Designing a nanobody against a Synechococcus DUF1651 protein

The target was a DUF1651 domain-containing protein from a strain of Synechococcus, possibly just one domain of that protein. Its sequence was: MQDRSDRAADASLHPHGGEGWLVNGEQELIVQFRPLGAAPQTQWVELRTFRWVRPHPPVPQSQRRMLRSSAIDAWQHMLKVGWRRCAAPVR

The binder, a nanobody of 125 residues, started as: QVQLQESGGGLVQPGGSLRLSCAASGFNLITGRSGWFRQAPGKEREFVAASQTLVGRTNYADSVKGRFTISTDNAKNTVYLQMNSLNSGDTAVYYCAASRNLGRFKTLDEDYGYWGQGTQVTVSS

The two are predicted to dock like this:
Amino acid sequence: MQDRSDRAADASLHPHGGEGWLVNGEQELIVQFRPLGAAPQTQWVELRTFRWVRPHPPVPQSQRRMLRSSAIDAWQHMLKVGWRRCAAPVR
Amino acid sequence: QVQLQESGGGLVQPGGSLRLSCAASGFNLITGRSGWFRQAPGKEREFVAASQTLVGRTNYADSVKGRFTISTDNAKNTVYLQMNSLNSGDTAVYYCAASRNLGRFKTLDEDYGYWGQGTQVTVSS
């Protein structure tokens, strides 16, 4: 399954980051940034870390919450240090 | 440019407590490994504790397990070492260290690319 097109759509919706999925294949990890709550002023983002060794599905490893501003900072830094956006894993 | 700055060292009585802080700039601590090493005079630098916040793991040297606790504050980009039940064997310069790589089995100082200048902890009898 090809999922590169979903990455482009995610970037247009959240230009500063803080929502969606980041993957680091070298470290065998994928992380979901998930805002908690539906309100536009949601202050908390949950980060869900999975170990992902293809072809196996991601295995939950940990989770934590942080303020939205901290999540955006972490997202932007992760892109600088070898993480990249990806679509939600479907397998 | 990465900088790590330790603080919180000082003179403490045996059985006492101290909390060390390490503030990072130019590097977000959540994405890698951060930790503490120490070096007593005339001895090699030794591992004390490490945190891999993103994967939810902590590791401790056997000599400090149960007495020391490592933690992080993501909003302040700071890692802490709470040291309880201190004894004379804990007297050392304590160094904050960080690595961009979460990697397995990273308790050696050669696996850390960023270091602070150290803070002195002295446990006096």
């Amino acid at each position: 399954m090809q999922d590169r097109s979903d990455r482009a759509a995610d970037a247009s919706l959240h230009p500063h980051g803080g929502e969606g999925w980041l993957v680091n294949g070298e470290q065998e990890l994928i992380v979901q940034f998930r805002p908690l709550g539906a309100a536009p002023q949601t202050q908390w983002v949950e980060l869900r870390t999975f170990r992902w060794v293809r072809p196996h599905p991601p295995v939950p490893q940990s989770q934590r919450r942080m303020l939205r501003s901290s999540a955006i900072d972490a997202w932007q830094h992760m892109l600088k240090v070898g993480w990249r956006r990806c679509a939600a894993p479907v397998r | 440019q990465v900088q790590l700055q330790e603080s919180g060292g000082g003179l403490v009585q045996p059985g006492g407590s101290l909390r060390l802080s390490c503030a990072a700039s130019g590097f977000n601590l959540i994405t890698g490994r951060s930790g503490w090493f120490r070096q007593a005079p005339g001895k090699e630098r030794e591992f004390v504790a490490a945190s891999q916040t993103l994967v939810g793991r902590t590791n401790y040297a056997d000599s400090v397990k149960g007495r020391f606790t490592i933690s992080t504050d993501n909003a302040k980009n700071t890692v802490y070492l709470q040291m309880n039940s201190l004894n004379s064997g804990d007297t050392a310069v304590y160094y904050c260290a960080a690595s961009r790589n979460l990697g397995r089995f990273k308790t050696l100082d050669e696996d850390y690319g960023y270091w602070g200048q150290g803070t002195q902890v002295t446990v006096s009898s």

The site combined a helical surface, including target A74, H77, M78 and V81, with strands carrying L29, V31, T49 and R64. The nanobody's CDR1 lay mainly against the helix, CDR2 against the strands, and CDR3 beside target Q27 and V81. Numbering here is sequential along each chain.

All structures and binding outcomes were computed, not measured. Each design was made by mutating the best nanobody so far, the baseline, and was compared with it.

The first design was R100N, in CDR3, where the arginine had packed against target V81. Under R100N, predicted binding was better, and this became the baseline. The asparagine kept the V81 contact and added hydrogen bonds to target H77 and, through backbone, Q27. A short polar side chain probably fitted these partners better than a long charged one.

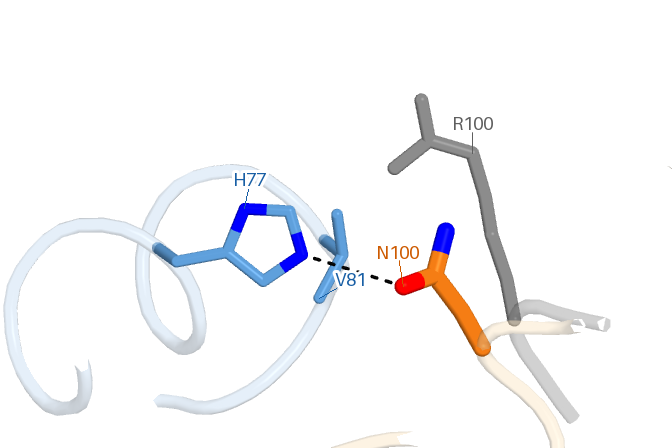
R100N near target H77 and V81, with the old side chain gray, the new one orange and target residues blue. Each close-up shows one of several predicted models, with close polar atoms joined by dashes; some don't hold up in repeat predictions, and the text doesn't count them.

Next came T53S+L54T+R57E, in CDR2. T53 had rested on target R64, and R57 had grazed Q61. L54 had packed against target V31 and W83, with backbone hydrogen bonds to T49 and S62. The combination was predicted to be strongly affinity-reducing, and no reliable bound arrangement emerged. Losing leucine's hydrophobic packing was a plausible cause, but the mutations were not separated.

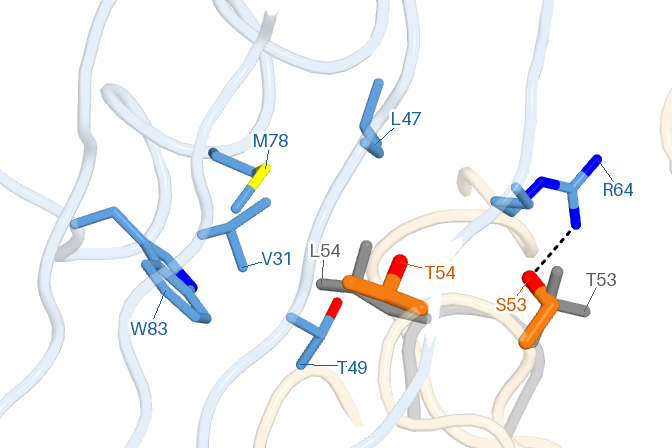
L54T and T53S among target V31, L47, T49, R64, M78 and W83.

L54I changed only that leucine, the one against target V31 and W83. Predicted affinity after L54I was greatly reduced, and the model could not place the binder with confidence. Isoleucine is just as hydrophobic but branches closer to the backbone, so this spot apparently demanded a particular shape.

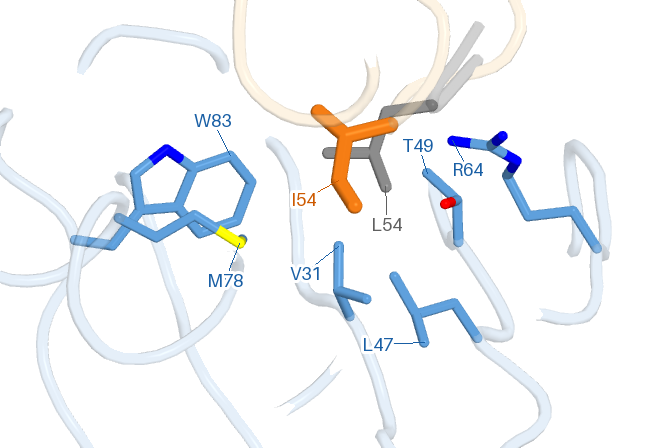
L54I among target V31, L47, T49, R64, M78 and W83.

In CDR1, N28T replaced an asparagine lying against target A74 and H77. With N28T, predicted affinity fell. Threonine kept both contacts, and binder T31 gained one with H77, so the contacts did not explain the loss.

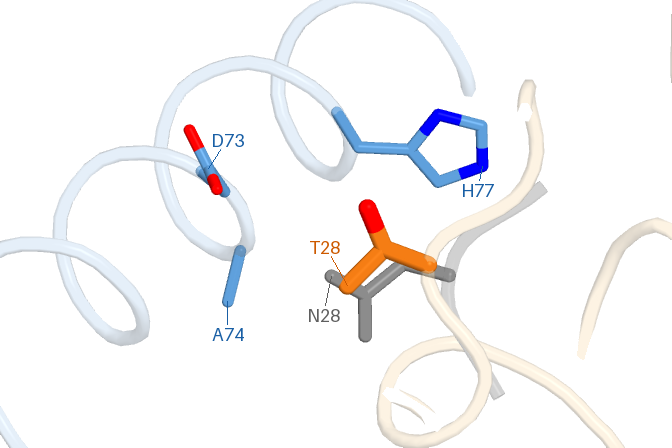
N28T beside target D73, A74 and H77.

N101I altered a CDR3 residue that only brushed target Q27. Under N101I, modelled binding was essentially unaffected, and the baseline stood. Isoleucine brushed Q27 just as lightly, suggesting that the extra hydrophobic surface had little to cover.

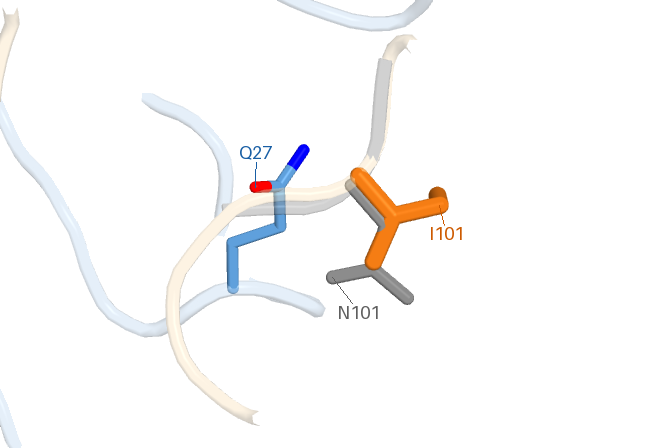
N101I beside target Q27.

F27D replaced a CDR1 phenylalanine that had made slight contact with target H77. It was predicted to be strongly affinity-reducing. The aspartate packed on H77, but binder N100 lost its H77 hydrogen bond and its V81 contact. Binder T31 traded target A74 for W83, and I30 picked up A74. The aromatic ring may have been supporting the loops from within the nanobody.

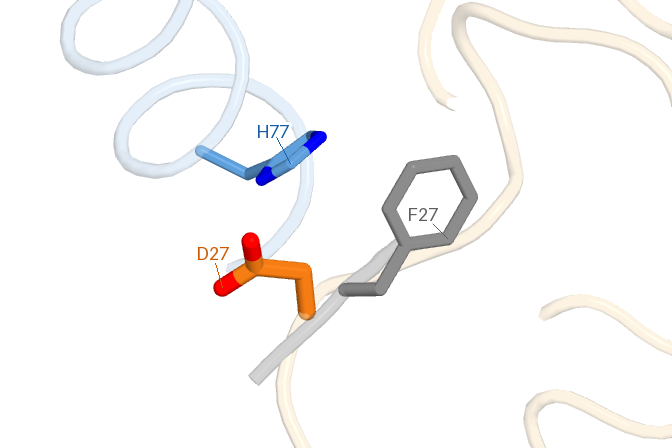
F27D beside target H77.

G56K gave a side chain to a CDR2 glycine that had skimmed target S62. Expected affinity after G56K was much reduced. The lysine packed on S62 and hydrogen-bonded to the backbone of target Q63, while binder N74 bonded to R64. However, binder R57 now sat near target R51, another positive charge. Repulsion on this arginine-bearing surface may have outweighed the new bonds.

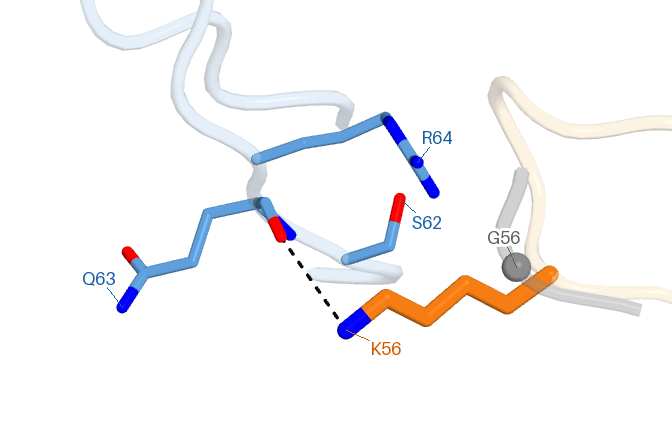
G56K near target S62, Q63 and R64.

I30V shortened a CDR1 side chain that was by then only grazing target R64 and M66. With I30V, predicted affinity stayed about where it was, and the baseline kept its isoleucine. Valine grazed the same residues, so the missing carbon had probably contributed little.

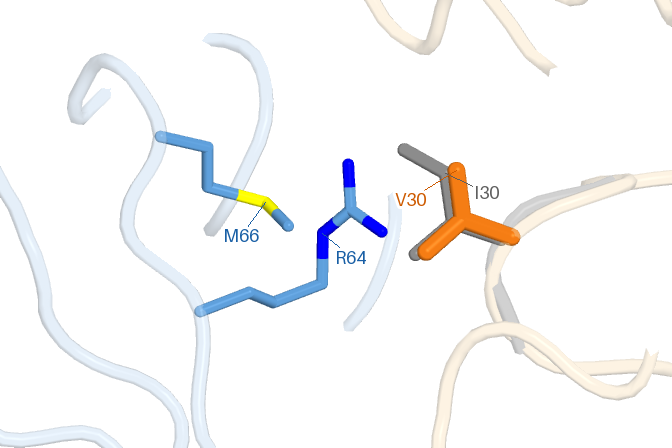
I30V near target R64 and M66.

R33L changed a CDR1 arginine with no lasting target contact. Under R33L, computed binding was much the same, and the mutation was not kept. Leucine made no lasting contact either, consistent with a position outside the interface.

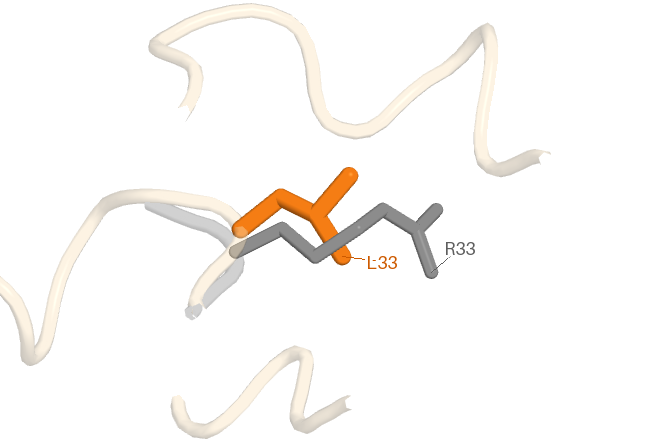
R33L, with no target residue close enough to be drawn.

G103R replaced a CDR3 glycine in faint contact with target Q27. It was predicted to be affinity-enhancing, and it joined R100N in the baseline. The arginine hydrogen-bonded to the backbone of target E26. Its length probably helped it reach, and its charge likely suited an edge bearing two glutamates, E26 and E28.

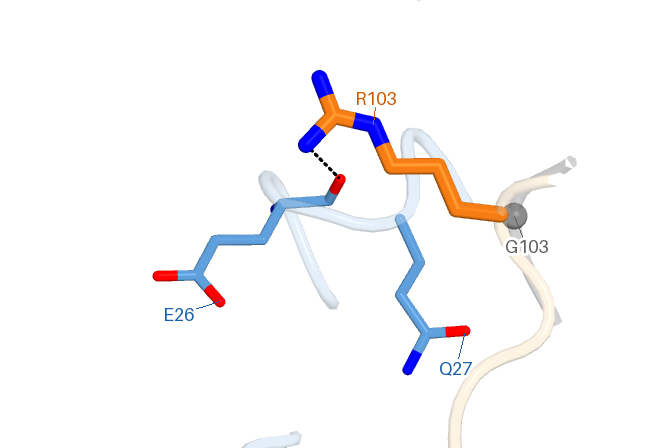
G103R beside target E26 and Q27.

L54Q returned to the CDR2 leucine that packed on target V31 and W83. Predicted affinity after L54Q was sharply reduced, with no dependable model of the complex. Glutamine is similar in size but polar. Taken with L54I, this suggested that the position needed both leucine's shape and its hydrophobicity.

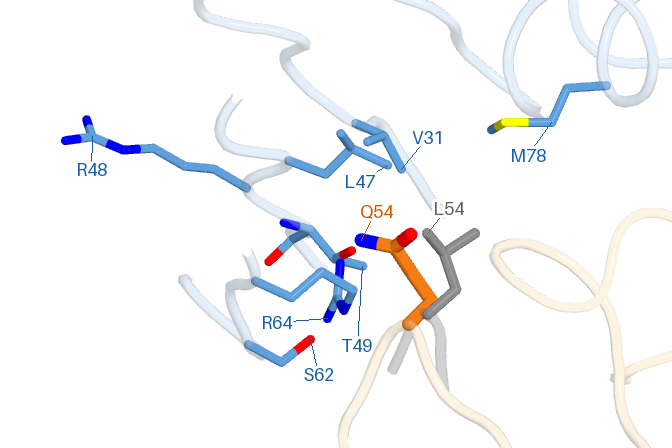
L54Q, laid onto the earlier design's pose, among target V31, L47, R48, T49, S62, R64 and M78.

G56D put an acid in place of the glycine near target S62. With G56D, predicted affinity hardly moved, and glycine stayed. The aspartate lightly touched S62 and R64, while binder L54 lost its packing on target V31. Evidently some side chain could fit here, so lysine's problem was more likely its charge or length.

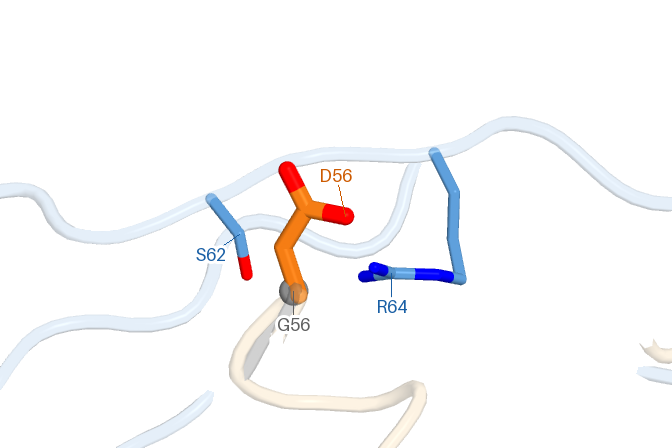
G56D near target S62 and R64.

The next design was F27R+V55P+R57K+R103K. F27 had brushed target H77, V55 had packed on L29 and Q61, R57 had been near R51, and R103 had bonded to the E26 backbone. Under these mutations, predicted binding was far worse, and no convincing complex formed. Removing the ring at 27 or constraining the backbone at 55 might have mattered, but no single mutation could be blamed.

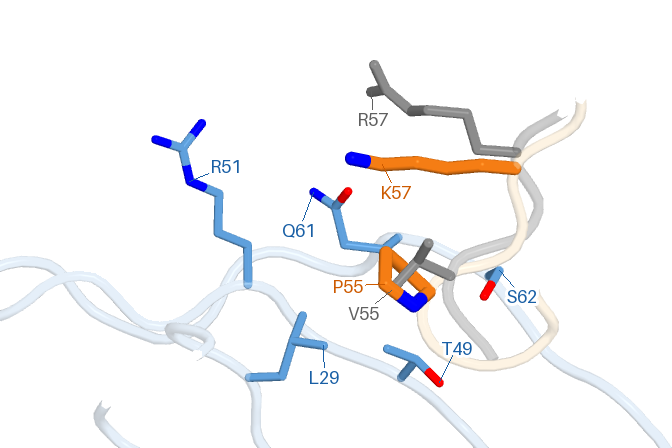
V55P and R57K near target L29, T49, R51, Q61 and S62.

T31F enlarged a CDR1 threonine that sat against target A74 and M78. It was predicted to be strongly affinity-reducing, leaving the binder's placement uncertain. The threonine was already against the helix, so there was probably no room for an aromatic ring.

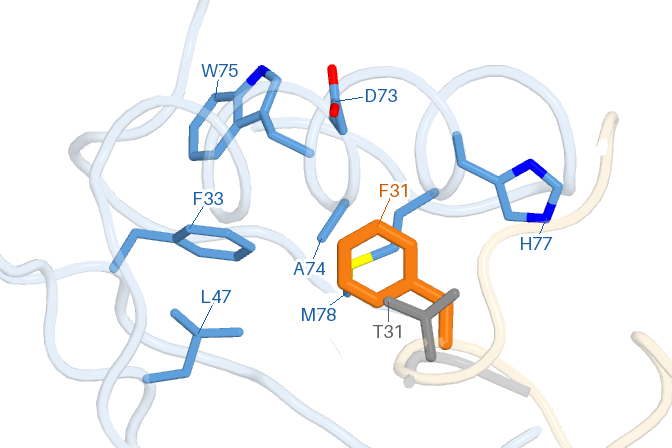
T31F, laid onto the earlier design's pose, among target F33, L47, D73, A74, W75, H77 and M78.

I30A+T53P+V55L spanned CDR1 and CDR2. I30 had skimmed target R64 and M66, T53 had packed on R64, and V55 on L29 and Q61. Predicted affinity after these mutations was improved, and all three entered the baseline. A30 just reached M66, P53 made a backbone hydrogen bond to R64, and L55 packed on target L29; binder N74 lost its contact with M66. Proline may have steadied the loop, and leucine may have fitted L29 better, but their contributions were not isolated.

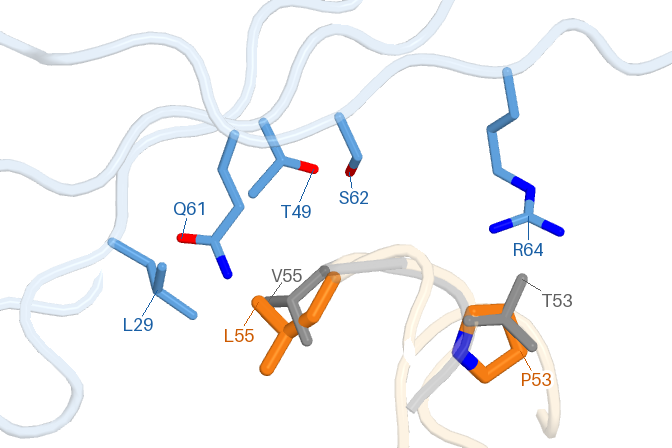
V55L and T53P near target L29, T49, Q61, S62 and R64.

Then came F27L+P53D+L55S+N100I. F27 had grazed target H77, P53 had bonded to R64, and L55 had packed on L29. N100 had bonded to Q27 and H77 and rested on V81. With this set, predicted affinity fell steeply, and the model found no trustworthy way to dock the binder. Serine offers little hydrophobic surface and isoleucine has no hydrogen-bonding side chain, so several losses may have compounded.

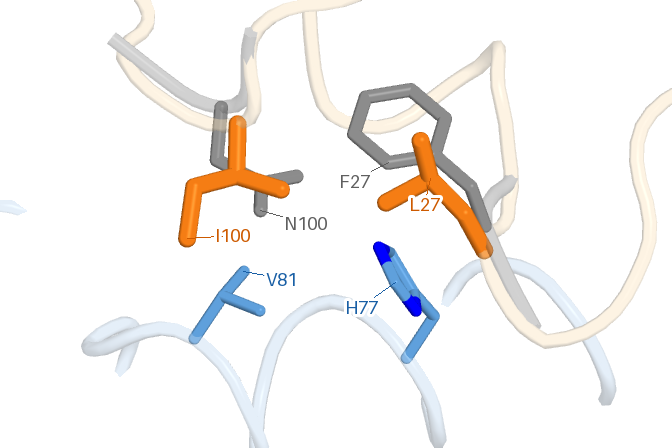
N100I and F27L, laid onto the earlier design's pose, near target H77 and V81.

L55F enlarged the CDR2 leucine lying on target L29. Under L55F, predicted binding was far worse. The ring packed on target L29, V31 and T49, but binder L54, now touching L47, lost its backbone hydrogen bonds to T49 and S62. Binder N28 also came away from A74. The extra bulk apparently won contacts by displacing its neighbor.

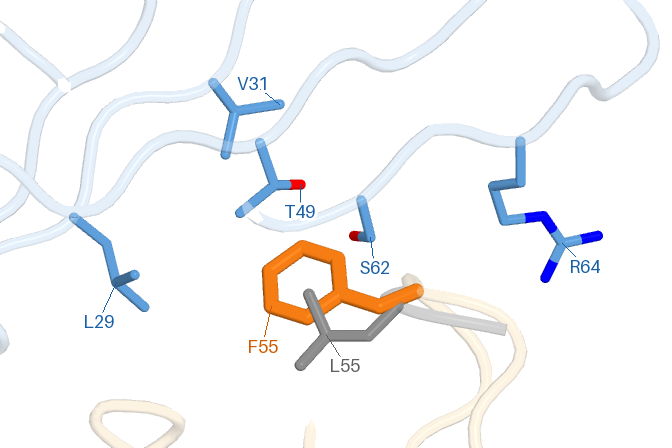
L55F, with the old binder laid onto the new pose, near target L29, V31, T49, S62 and R64.

L29V+T31V+R57S+G113D touched all three CDRs. Binder L29 and G113 had made no lasting target contact, T31 had packed on target A74 and M78, and R57 had been close to R51. The combination was predicted to be affinity-enhancing and became the baseline. Binder V31 packed on M78, while V29, S57 and D113 had no persistent target contacts. Valine, threonine's size but nonpolar, may have suited the methionine, and serine probably relieved repulsion from R51. Neither mutation was tested alone.

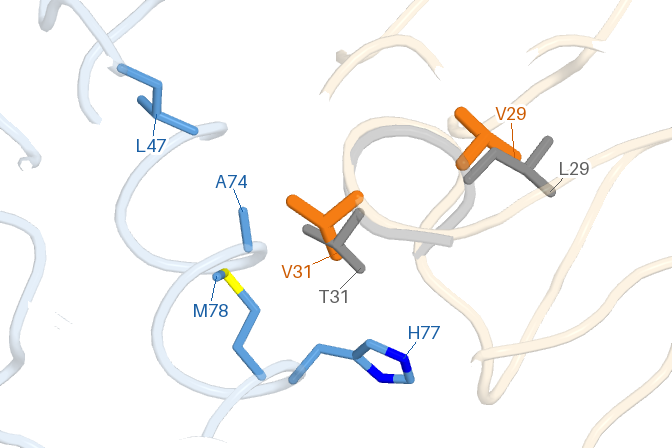
T31V and L29V near target L47, A74, H77 and M78.

That was the best design overall, carrying L29V+I30A+T31V+T53P+V55L+R57S+R100N+G103R+G113D. Its sequence was: QVQLQESGGGLVQPGGSLRLSCAASGFNVAVGRSGWFRQAPGKEREFVAASQPLLGSTNYADSVKGRFTISTDNAKNTVYLQMNSLNSGDTAVYYCAASNNLRRFKTLDEDYDYWGQGTQVTVSS

It was predicted to bind far better than the starting nanobody, with a confidently modelled interface. In that complex, binder R103 also formed a salt bridge with target E28, L55 touched Q61, and L102 packed on target L29 and made a backbone hydrogen bond to Q27.

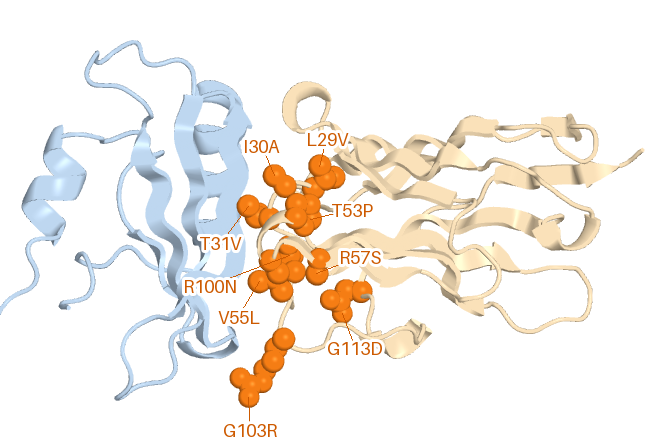
The whole final complex, with the target pale blue, the binder pale orange and side chains that differ from the start as orange spheres.

So what did this target want from a binder? Along the strands, the predictions favored leucine at binder position 54, packed against target V31 and W83, with its backbone bonded to T49 and S62. Beside it, they favored a medium aliphatic side chain at 55, covering target L29, and a backbone bond from 53 to R64. Against the helix, they favored asparagine at 28 and a compact residue at 31, with phenylalanine retained at 27 despite its slight contact. In CDR3, they favored asparagine at 100, bonding to target Q27 and H77, and arginine at 103, reaching E26 and E28.

The predictions argued against isoleucine or glutamine at binder position 54, aromatic rings at 31 or 55, aspartate at 27 and lysine at 56. More tentatively, they discouraged positive charge near target R51, while positions 30, 33 and 101 tolerated the changes tried. Above all, they favored keeping the hydrogen bonds of L54 and N100 intact, since new contacts nearby did not make up for their loss.